Scientist: The target is an archaeal MIP18 family-like domain-containing protein, with this sequence: MITKKDVVEALSQCKDPELDADIVNLGLIYGINVAEPGDVKITLTMTSAMCPVTSLILADAQLRLESIPNIGKVELELVWDPMWSPDMMSDEIKYRT

The starting minibinder is: QPYRNFTLRIYDANGRLLPAEPKRRGESMRDFVRRLNRFLRANGLQGELSPEAFDRWVRAILQ

This is the structural model for those sequences.
């Protein structure tokens, strides 16, 4: 059985190389839906529409999600509403020097 | 089935769903990423990254 925790853990391995932080802590994940028999839908965004690594982040996320044991179908949805802002980052990376 | 399905839904900044082509059976993830990169750049949704940086990332993440 796949849980949201399993999905969050996998996505935490995906980093934005420009910001050297994972996409969960950056606040890029807007939604996670897990349905039987292990189907997962991820709604995410990027820090801007001109991000130079969007395809890499999407592919990295797909690869890590597909590696979860017993994962079913995976849907990745890239959206721009609401627009990402720095306030969406976790406290861990907001205060990092 | 020997192959997991995935779906990619890409909206532009105006909320329009783009006709993104999903990963094909038999297409490597590396080739998919390169094709997706070209698609996103053609639609104004990805900035440029040097070929060296792109190749480094592909090796580190997708191999």
């Amino acid at each position: 059985m796949i849980t949201k925790k399993d999905v969050v853990e996998a996505l935490s391995q995906c980093k934005d190389p420009e910001l050297d932080a994972d996409i969960v802590n950056l606040g890029l994940i807007y939604g996670i839906n897990v349905a039987e028999p292990g189907d997962v839908k991820i709604t995410l965004t990027m820090t801007s529409a001109m991000c130079p690594v969007t395809s890499l982040i999407l592919a990295d996320a797909q690869l890590r999600l597909e590696s979860i044991p017993n994962i079913g179908k995976v849907e990745l949805e890239l959206v721009w509403d609401p627009m990402w802002s720095p306030d969406m980052m976790s406290d861990e990376i907001k205060y990092r020097t | 089935q020997p192959y997991r399905n995935f779906t990619l839904r890409i909206y532009d900044a105006n909320g329009r769903l783009l006709p993104a082509e999903p990963k094909r059976r038999g297409e490597s993830m590396r080739d998919f990423v390169r094709r997706l990169n070209r698609f996103l750049r053609a639609n104004g949704l990805q900035g440029e990254l040097s070929p060296e940086a792109f190749d480094r990332w592909v090796r580190a993440i997708l191999q």

Colleague: All structures and effects on binding here come from computation, not experiment.

Scientist: Will Asp12→Ile let the binder engage the target more strongly?

Colleague: No, far less strongly, according to the prediction. Binder Asp12 sits in a loop and only grazes target Trp80, while isoleucine has no lasting contact. Elsewhere, binder Leu8 gains target Leu58, but binder Tyr11, Val33 and Gln46 lose their packing against target Glu77, Ser55 and Pro52, respectively. The aspartate may help shape the loop, so the working design keeps it.

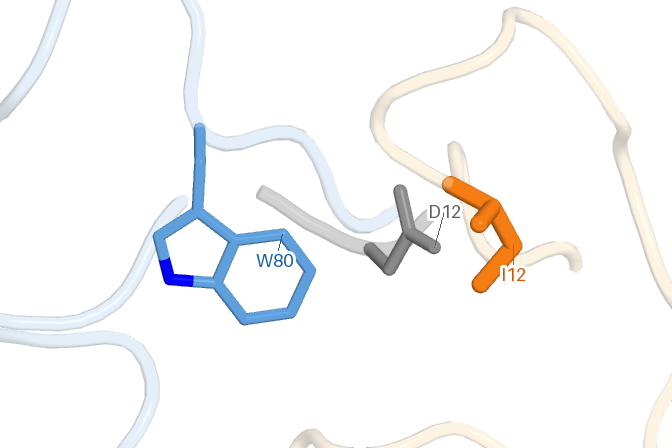
Asp12→Ile near target Trp80, with the old side chain in gray, the new one in orange and target residues in blue. Throughout, dashed lines are the polar contacts of just the one model drawn; the discussion ignores those that don't recur across predictions.

Scientist: Does Leu40→Gly weaken or strengthen the association?

Colleague: It is predicted to weaken it greatly. Leu40, in the binder's first helix, rests against target Thr54 and Ser55, and glycine has no side chain to fill that space. Binder Gln46 also loses its hold on target Pro52 and Thr54. New contacts from binder Asn37 and Leu45 apparently cannot compensate.

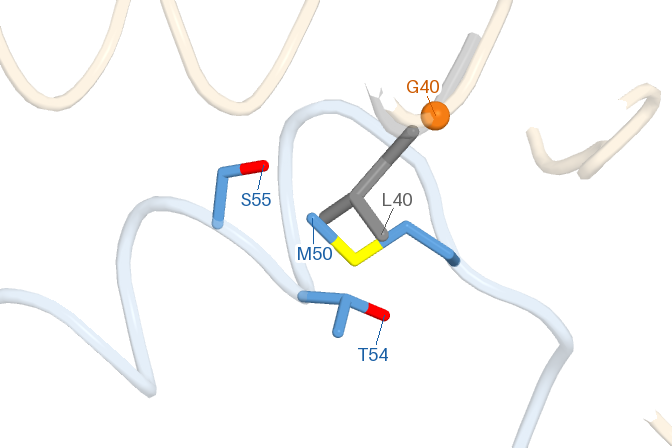
Leu40→Gly with target Met50, Thr54 and Ser55.

Scientist: With Lys23→Arg/Trp57→Tyr, is the binder improved?

Colleague: It appears so in the model, and this becomes the working design. In the binder's second helix, Tyr57 keeps tryptophan's packing on target Pro17 and Leu56, adds Glu18 and Val53, and hydrogen-bonds to Glu18. A ring bearing a hydroxyl plausibly suits this partly nonpolar, partly acidic patch. In a binder loop, Arg23 brushes target Gln62 and Glu66, where lysine had no stable contact. Neither mutation can be credited alone.

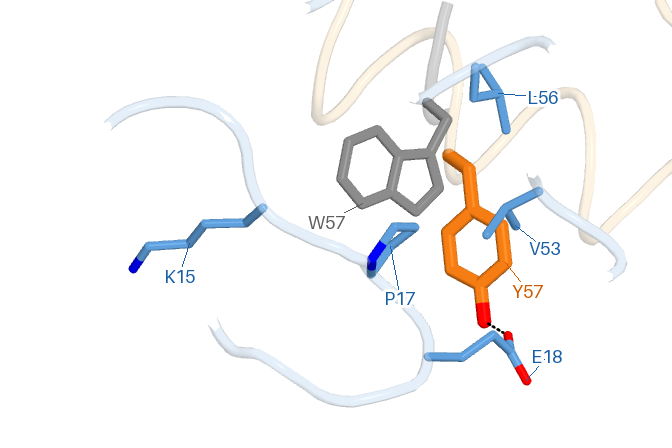
Trp57→Tyr with target Pro17, Glu18, Val53 and Leu56.

Scientist: Is the Phe54→Ser/Tyr57→Arg variant going to bind worse?

Colleague: No, about equally in the prediction. Binder Phe54 hardly reaches target Ser55, whereas serine hydrogen-bonds to target Glu18. Binder Arg57 trades the tyrosine's contacts for salt bridges to target Asp16 and Glu18, packing on Leu19 and Pro52, and a hydrogen bond to Thr47. Losses elsewhere, including binder Gly47's backbone bond to target Cys51, may offset these gains. The working design is unchanged.

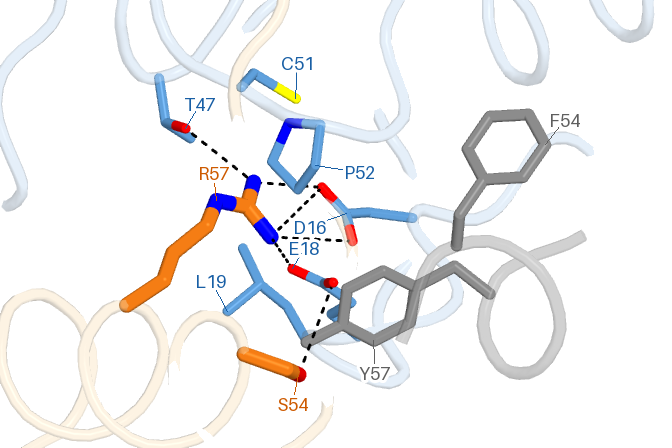
Phe54→Ser/Tyr57→Arg, with the old binder overlaid on the new pose, near target Asp16, Glu18, Leu19, Thr47 and Pro52.

Scientist: Is Leu36→Glu/Leu40→His deleterious to binding?

Colleague: Yes, it is predicted to be highly deleterious. On the binder's first helix, Glu36 still meets target Ser55 but loses Leu58. Binder His40 gives up target Thr54 and only skims Ser55. Polar side chains seem poor replacements for leucines against this target helix, although the step cannot apportion the damage.

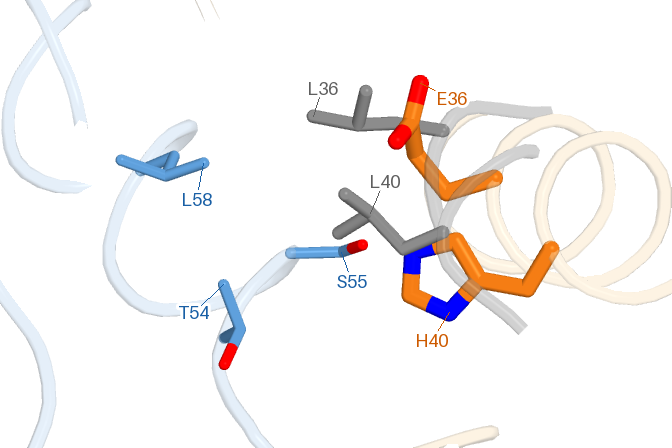
Leu36→Glu/Leu40→His with target Thr54, Ser55 and Leu58.

Scientist: Will Asn37→Ser make the binder hold the target more strongly?

Colleague: Yes, more strongly in the model, so Ser37 joins the working design. Either residue at this first-helix position only grazes target Ser55, and binder Asn5 picks up packing on target Lys73. A smaller side chain may fit more easily, but the local contacts do not explain the gain.

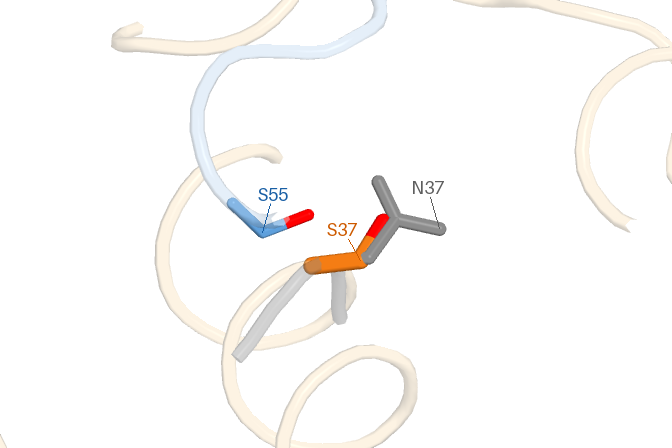
Asn37→Ser beside target Ser55.

Scientist: Does Phe6→Asp/Thr7→His weaken or strengthen the association?

Colleague: It is predicted to do neither, and is not kept. In the binder's strand, Phe6 packs against target Gln62, Val74 and Leu76. Aspartate loses that packing and puts a negative charge near target Glu66, while binder Asn5 loses its backbone bond to target Val74. Binder His7, like threonine, lies against target Glu75 and forms backbone bonds to Val74 and Leu76. That strand pairing may cushion the losses, though the contacts alone would suggest a penalty.

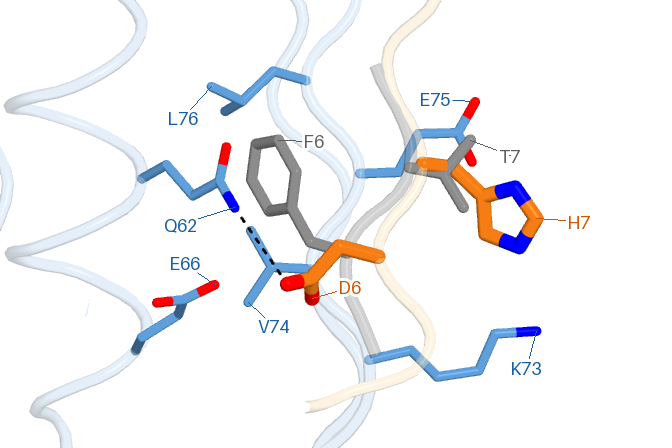
Phe6→Asp/Thr7→His with target Gln62, Glu66, Val74, Glu75 and Leu76.

Scientist: Does Asn5→Met/Glu48→Lys improve the binder?

Colleague: It appears not; predicted binding hardly changes, and the working design stands. Both are binder loop positions. Met5 retains the packing on target Lys73 and the bond to Val74, which uses only backbone atoms. Binder residue 48 scarcely reaches target Pro52 with either charge.

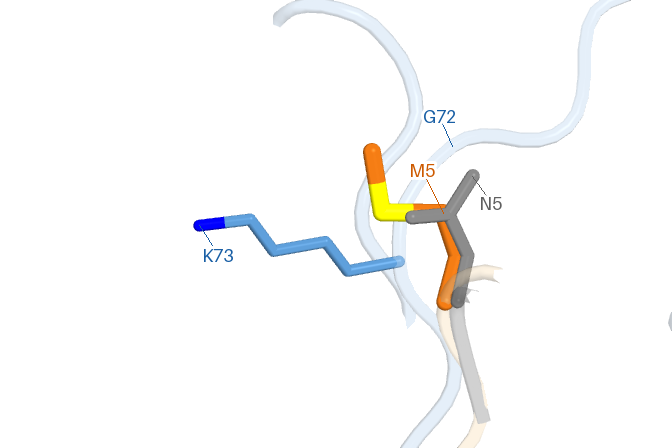
Asn5→Met beside target Gly72 and Lys73.

Scientist: Is the Gln46→Met/Gly47→Pro variant going to bind worse?

Colleague: Yes, worse by the computation. In this binder loop, Gln46 hydrogen-bonds to the target backbone at Ala49, Pro52, Thr54 and Ser55, and to the Ser55 side chain. Methionine keeps only the packing on Pro52 and Thr54. Proline, which lacks a backbone NH, replaces binder Gly47's backbone bonds to target Met50 and Cys51 with packing on Met50 and Pro52. Nonpolar contact seems a poor substitute for this network.

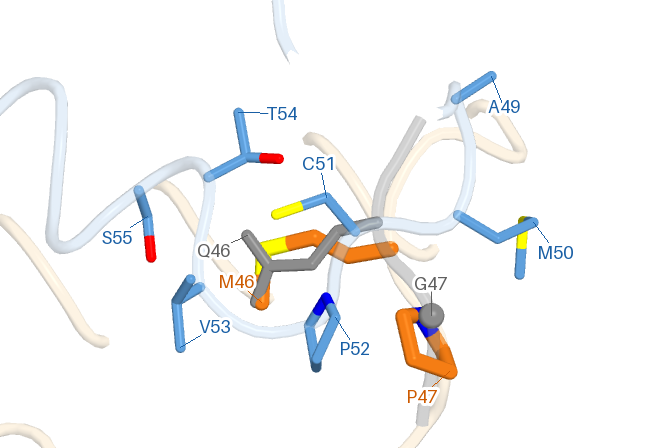
Qln46→Met/Gly47→Pro along target Ala49 through Ser55.

Scientist: Is Glu48→Gln deleterious to binding?

Colleague: No, it is modelled as neutral, and is not carried forward. Glutamine brushes target Pro52 just as glutamate does, and binder Ser37 gains a hydrogen bond to target Ser55 without evident benefit. Together with the earlier lysine, this suggests that charge matters little here.

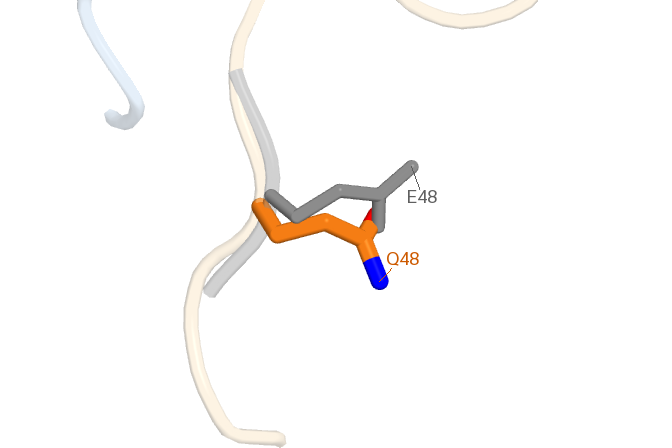
Glu48→Gln, with no target residue close enough to be drawn.

Scientist: Will Gln46→Val/Leu49→Arg let the binder engage more strongly?

Colleague: No, much less strongly in the prediction. Valine has no amide in its side chain, and it only skims target Ala49 through Pro52, with none of glutamine's hydrogen bonds. Binder Arg49 loses leucine's packing on target Pro52 and finds no steady partner, while binder Gly47 loses its bond to target Cys51. Either mutation could be unsettling the loop.

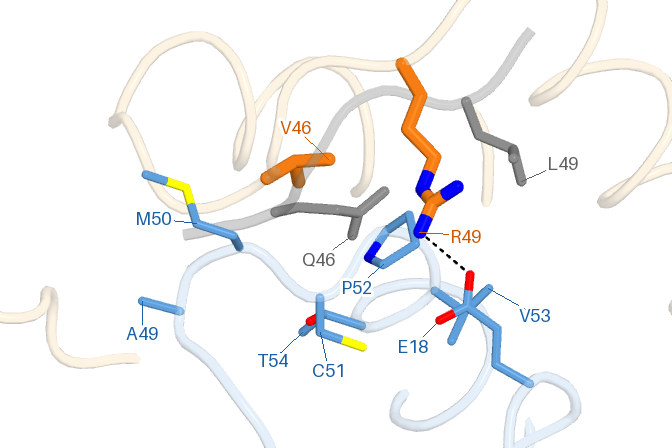
Gln46→Val/Leu49→Arg with target Glu18 and Ala49 through Thr54.

Scientist: Does Leu36→Thr weaken or strengthen the association?

Colleague: It weakens the modelled association. Binder Thr36 still packs against target Ser55 but no longer reaches Leu58. Glutamate loses the same contact, which suggests that this position needs leucine's combination of reach and nonpolar surface.

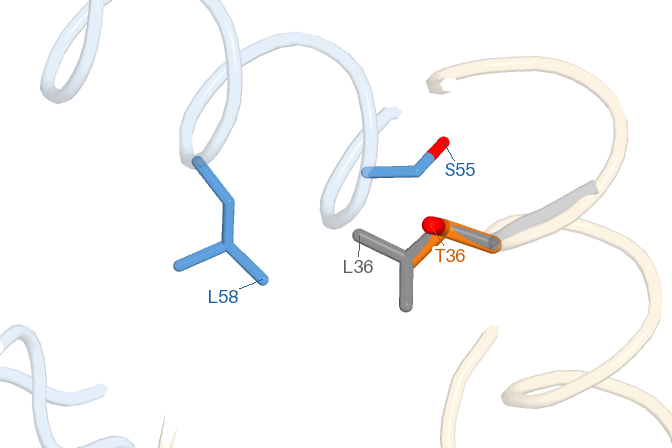
Leu36→Thr with target Ser55 and Leu58.

Scientist: With Ile61→Leu, is the binder improved?

Colleague: It appears not; computed binding is about the same, and Ile61 stays. In the binder's second helix, leucine keeps the contact with target Asp60 but drops Leu56, and binder Met29 loses target Ala59. Those contacts seem dispensable in this setting.

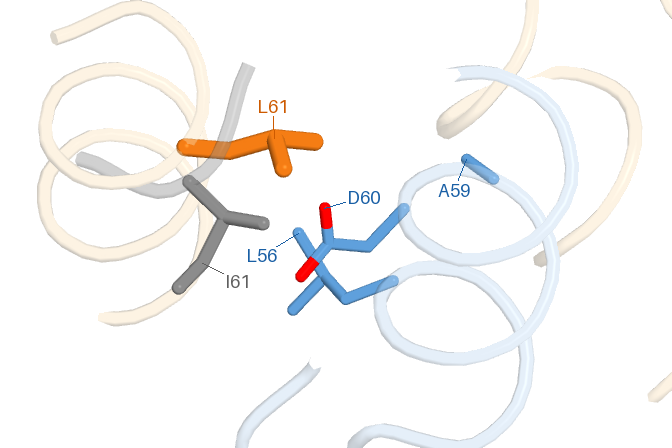
Ile61→Leu with target Leu56, Ala59 and Asp60.

Scientist: Is the Gly44→Ala variant going to bind worse?

Colleague: No, it is expected to bind about equally. This binder loop position makes only glancing contact with target Ala49 either way. The extra methyl group seems to be tolerated without contributing, and the working design keeps glycine.

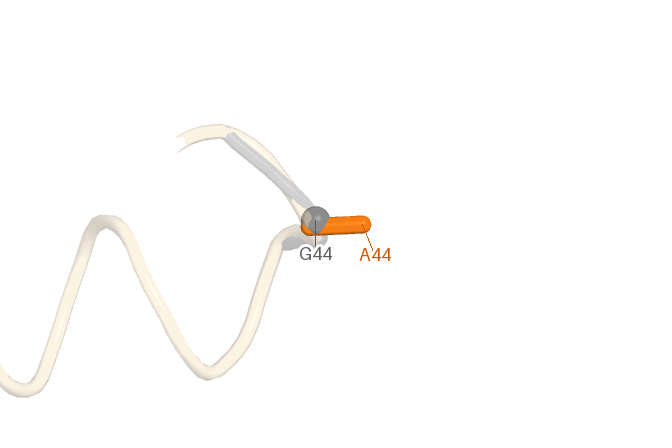
Gly44→Ala, with no target residue near enough to be shown.

Scientist: Is Ala53→Arg deleterious to binding?

Colleague: No, it is predicted to be advantageous, and it enters the working design. Ala53, in the binder's second helix, has no lasting target contact, whereas the long, positive arginine forms a salt bridge with target Glu18. That pairing is the likely reason, though binder Arg23 also gains a hydrogen bond to target Gln62, and binder Leu49 reaches target Val53. Binder Met29 loses target Ala59.

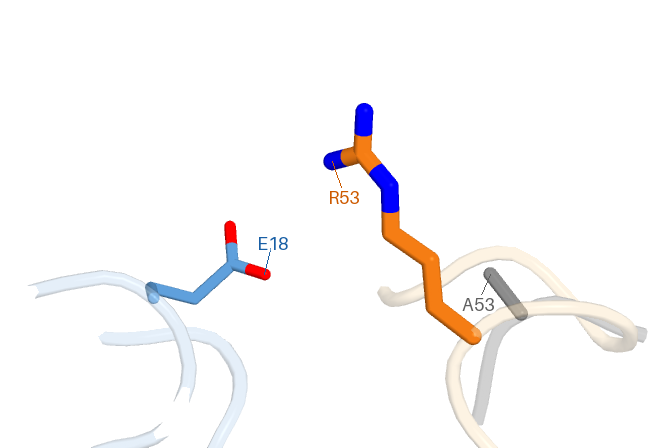
Ala53→Arg beside target Glu18.

Scientist: Will Leu40→Arg/Arg53→Lys let the binder engage more strongly?

Colleague: No, less strongly in the model. Binder Lys53 preserves the salt bridge to target Glu18, while binder Arg40 keeps target Thr54 but loses Ser55. Binder Leu45 also comes off target Trp80, and binder Gln46 loses its bonds to target Ala49 and Thr54. Position 40 is the likelier cause, since every variant replacing that leucine fares worse, but this step does not isolate it.

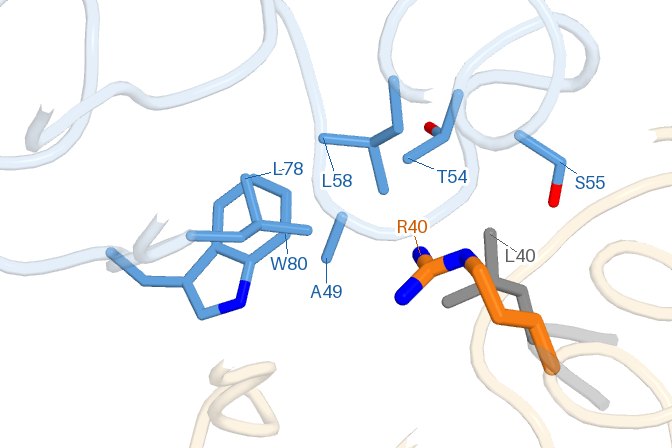
Leu40→Arg with target Ala49, Thr54, Ser55 and Trp80.

Scientist: Does Tyr11→Ile/Ile61→Lys weaken or strengthen the association?

Colleague: It weakens it, by the prediction. In the binder's strand, Ile11 keeps the backbone bonds to target Leu78 and Trp80 and the packing on Glu77 and Val79, and adds packing on Leu78. Binder Lys61 gains a salt bridge to target Asp60 but loses Leu56. Leucine loses that contact without penalty, so the contacts leave this decline unexplained. A new salt bridge does not guarantee a better design.

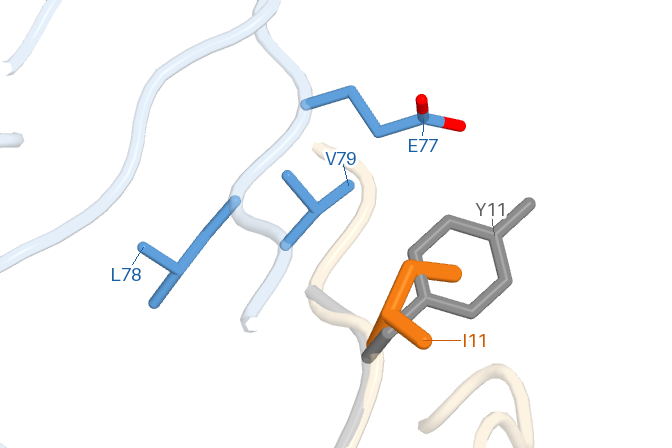
Tyr11→Ile with target Glu77, Leu78 and Val79.

Scientist: Does Tyr11→Phe/Gly47→Tyr improve the binder?

Colleague: It appears not; predicted binding worsens sharply. Binder Phe11 reproduces the tyrosine's contacts. Binder Tyr47 packs against target Met50 and keeps that backbone bond, but loses the one to Cys51. Binder Gln46 and Arg23 also lose bonds to target Ala49 and Gln62, respectively. The loop probably needs glycine's small size and flexibility, although a cost at position 11 cannot be excluded.

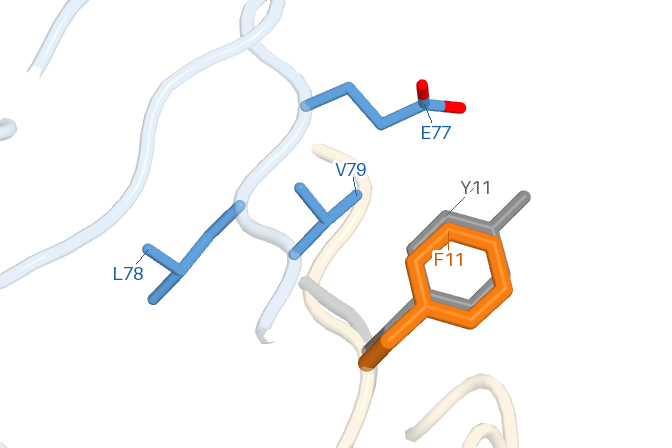
Tyr11→Phe with target Glu77, Leu78 and Val79.

Scientist: Which design comes out best overall?

Colleague: The one carrying Lys23→Arg/Asn37→Ser/Ala53→Arg/Trp57→Tyr. It is predicted to bind far better than the start, and its interface is modelled with confidence. Its sequence is: QPYRNFTLRIYDANGRLLPAEPRRRGESMRDFVRRLSRFLRANGLQGELSPERFDRYVRAILQ

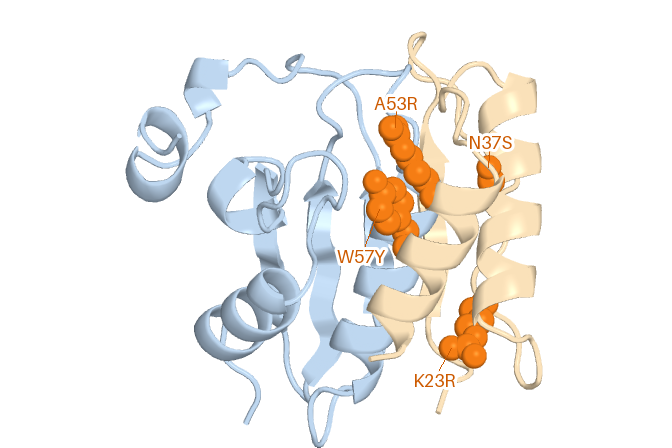
The whole final complex, with the target in pale blue, the binder in pale orange and side chains that differ from the start as orange spheres.

Scientist: What does this target want from a binder?

Colleague: The predictions favor a binder whose residues 5 to 11 pair, backbone to backbone, with target Val74 through Trp80. They favor leucines at binder positions 36 and 40, against target Thr54, Ser55 and Leu58, with a small serine at binder position 37. The following binder loop does best with Gln46 and Gly47 hydrogen-bonding along target Ala49 through Ser55, and Leu49 resting on target Pro52. Around target Glu18, they favor a positive side chain at binder position 53 and tyrosine at 57, the latter adopted together with Arg23.

They disfavor shrinking those leucines or making them polar, replacing binder Asp12 with isoleucine, and trading the loop's hydrogen bonds for bulk, though the loop evidence comes from paired mutations. Binder positions 5, 44 and 48 appear tolerant of the substitutions tried.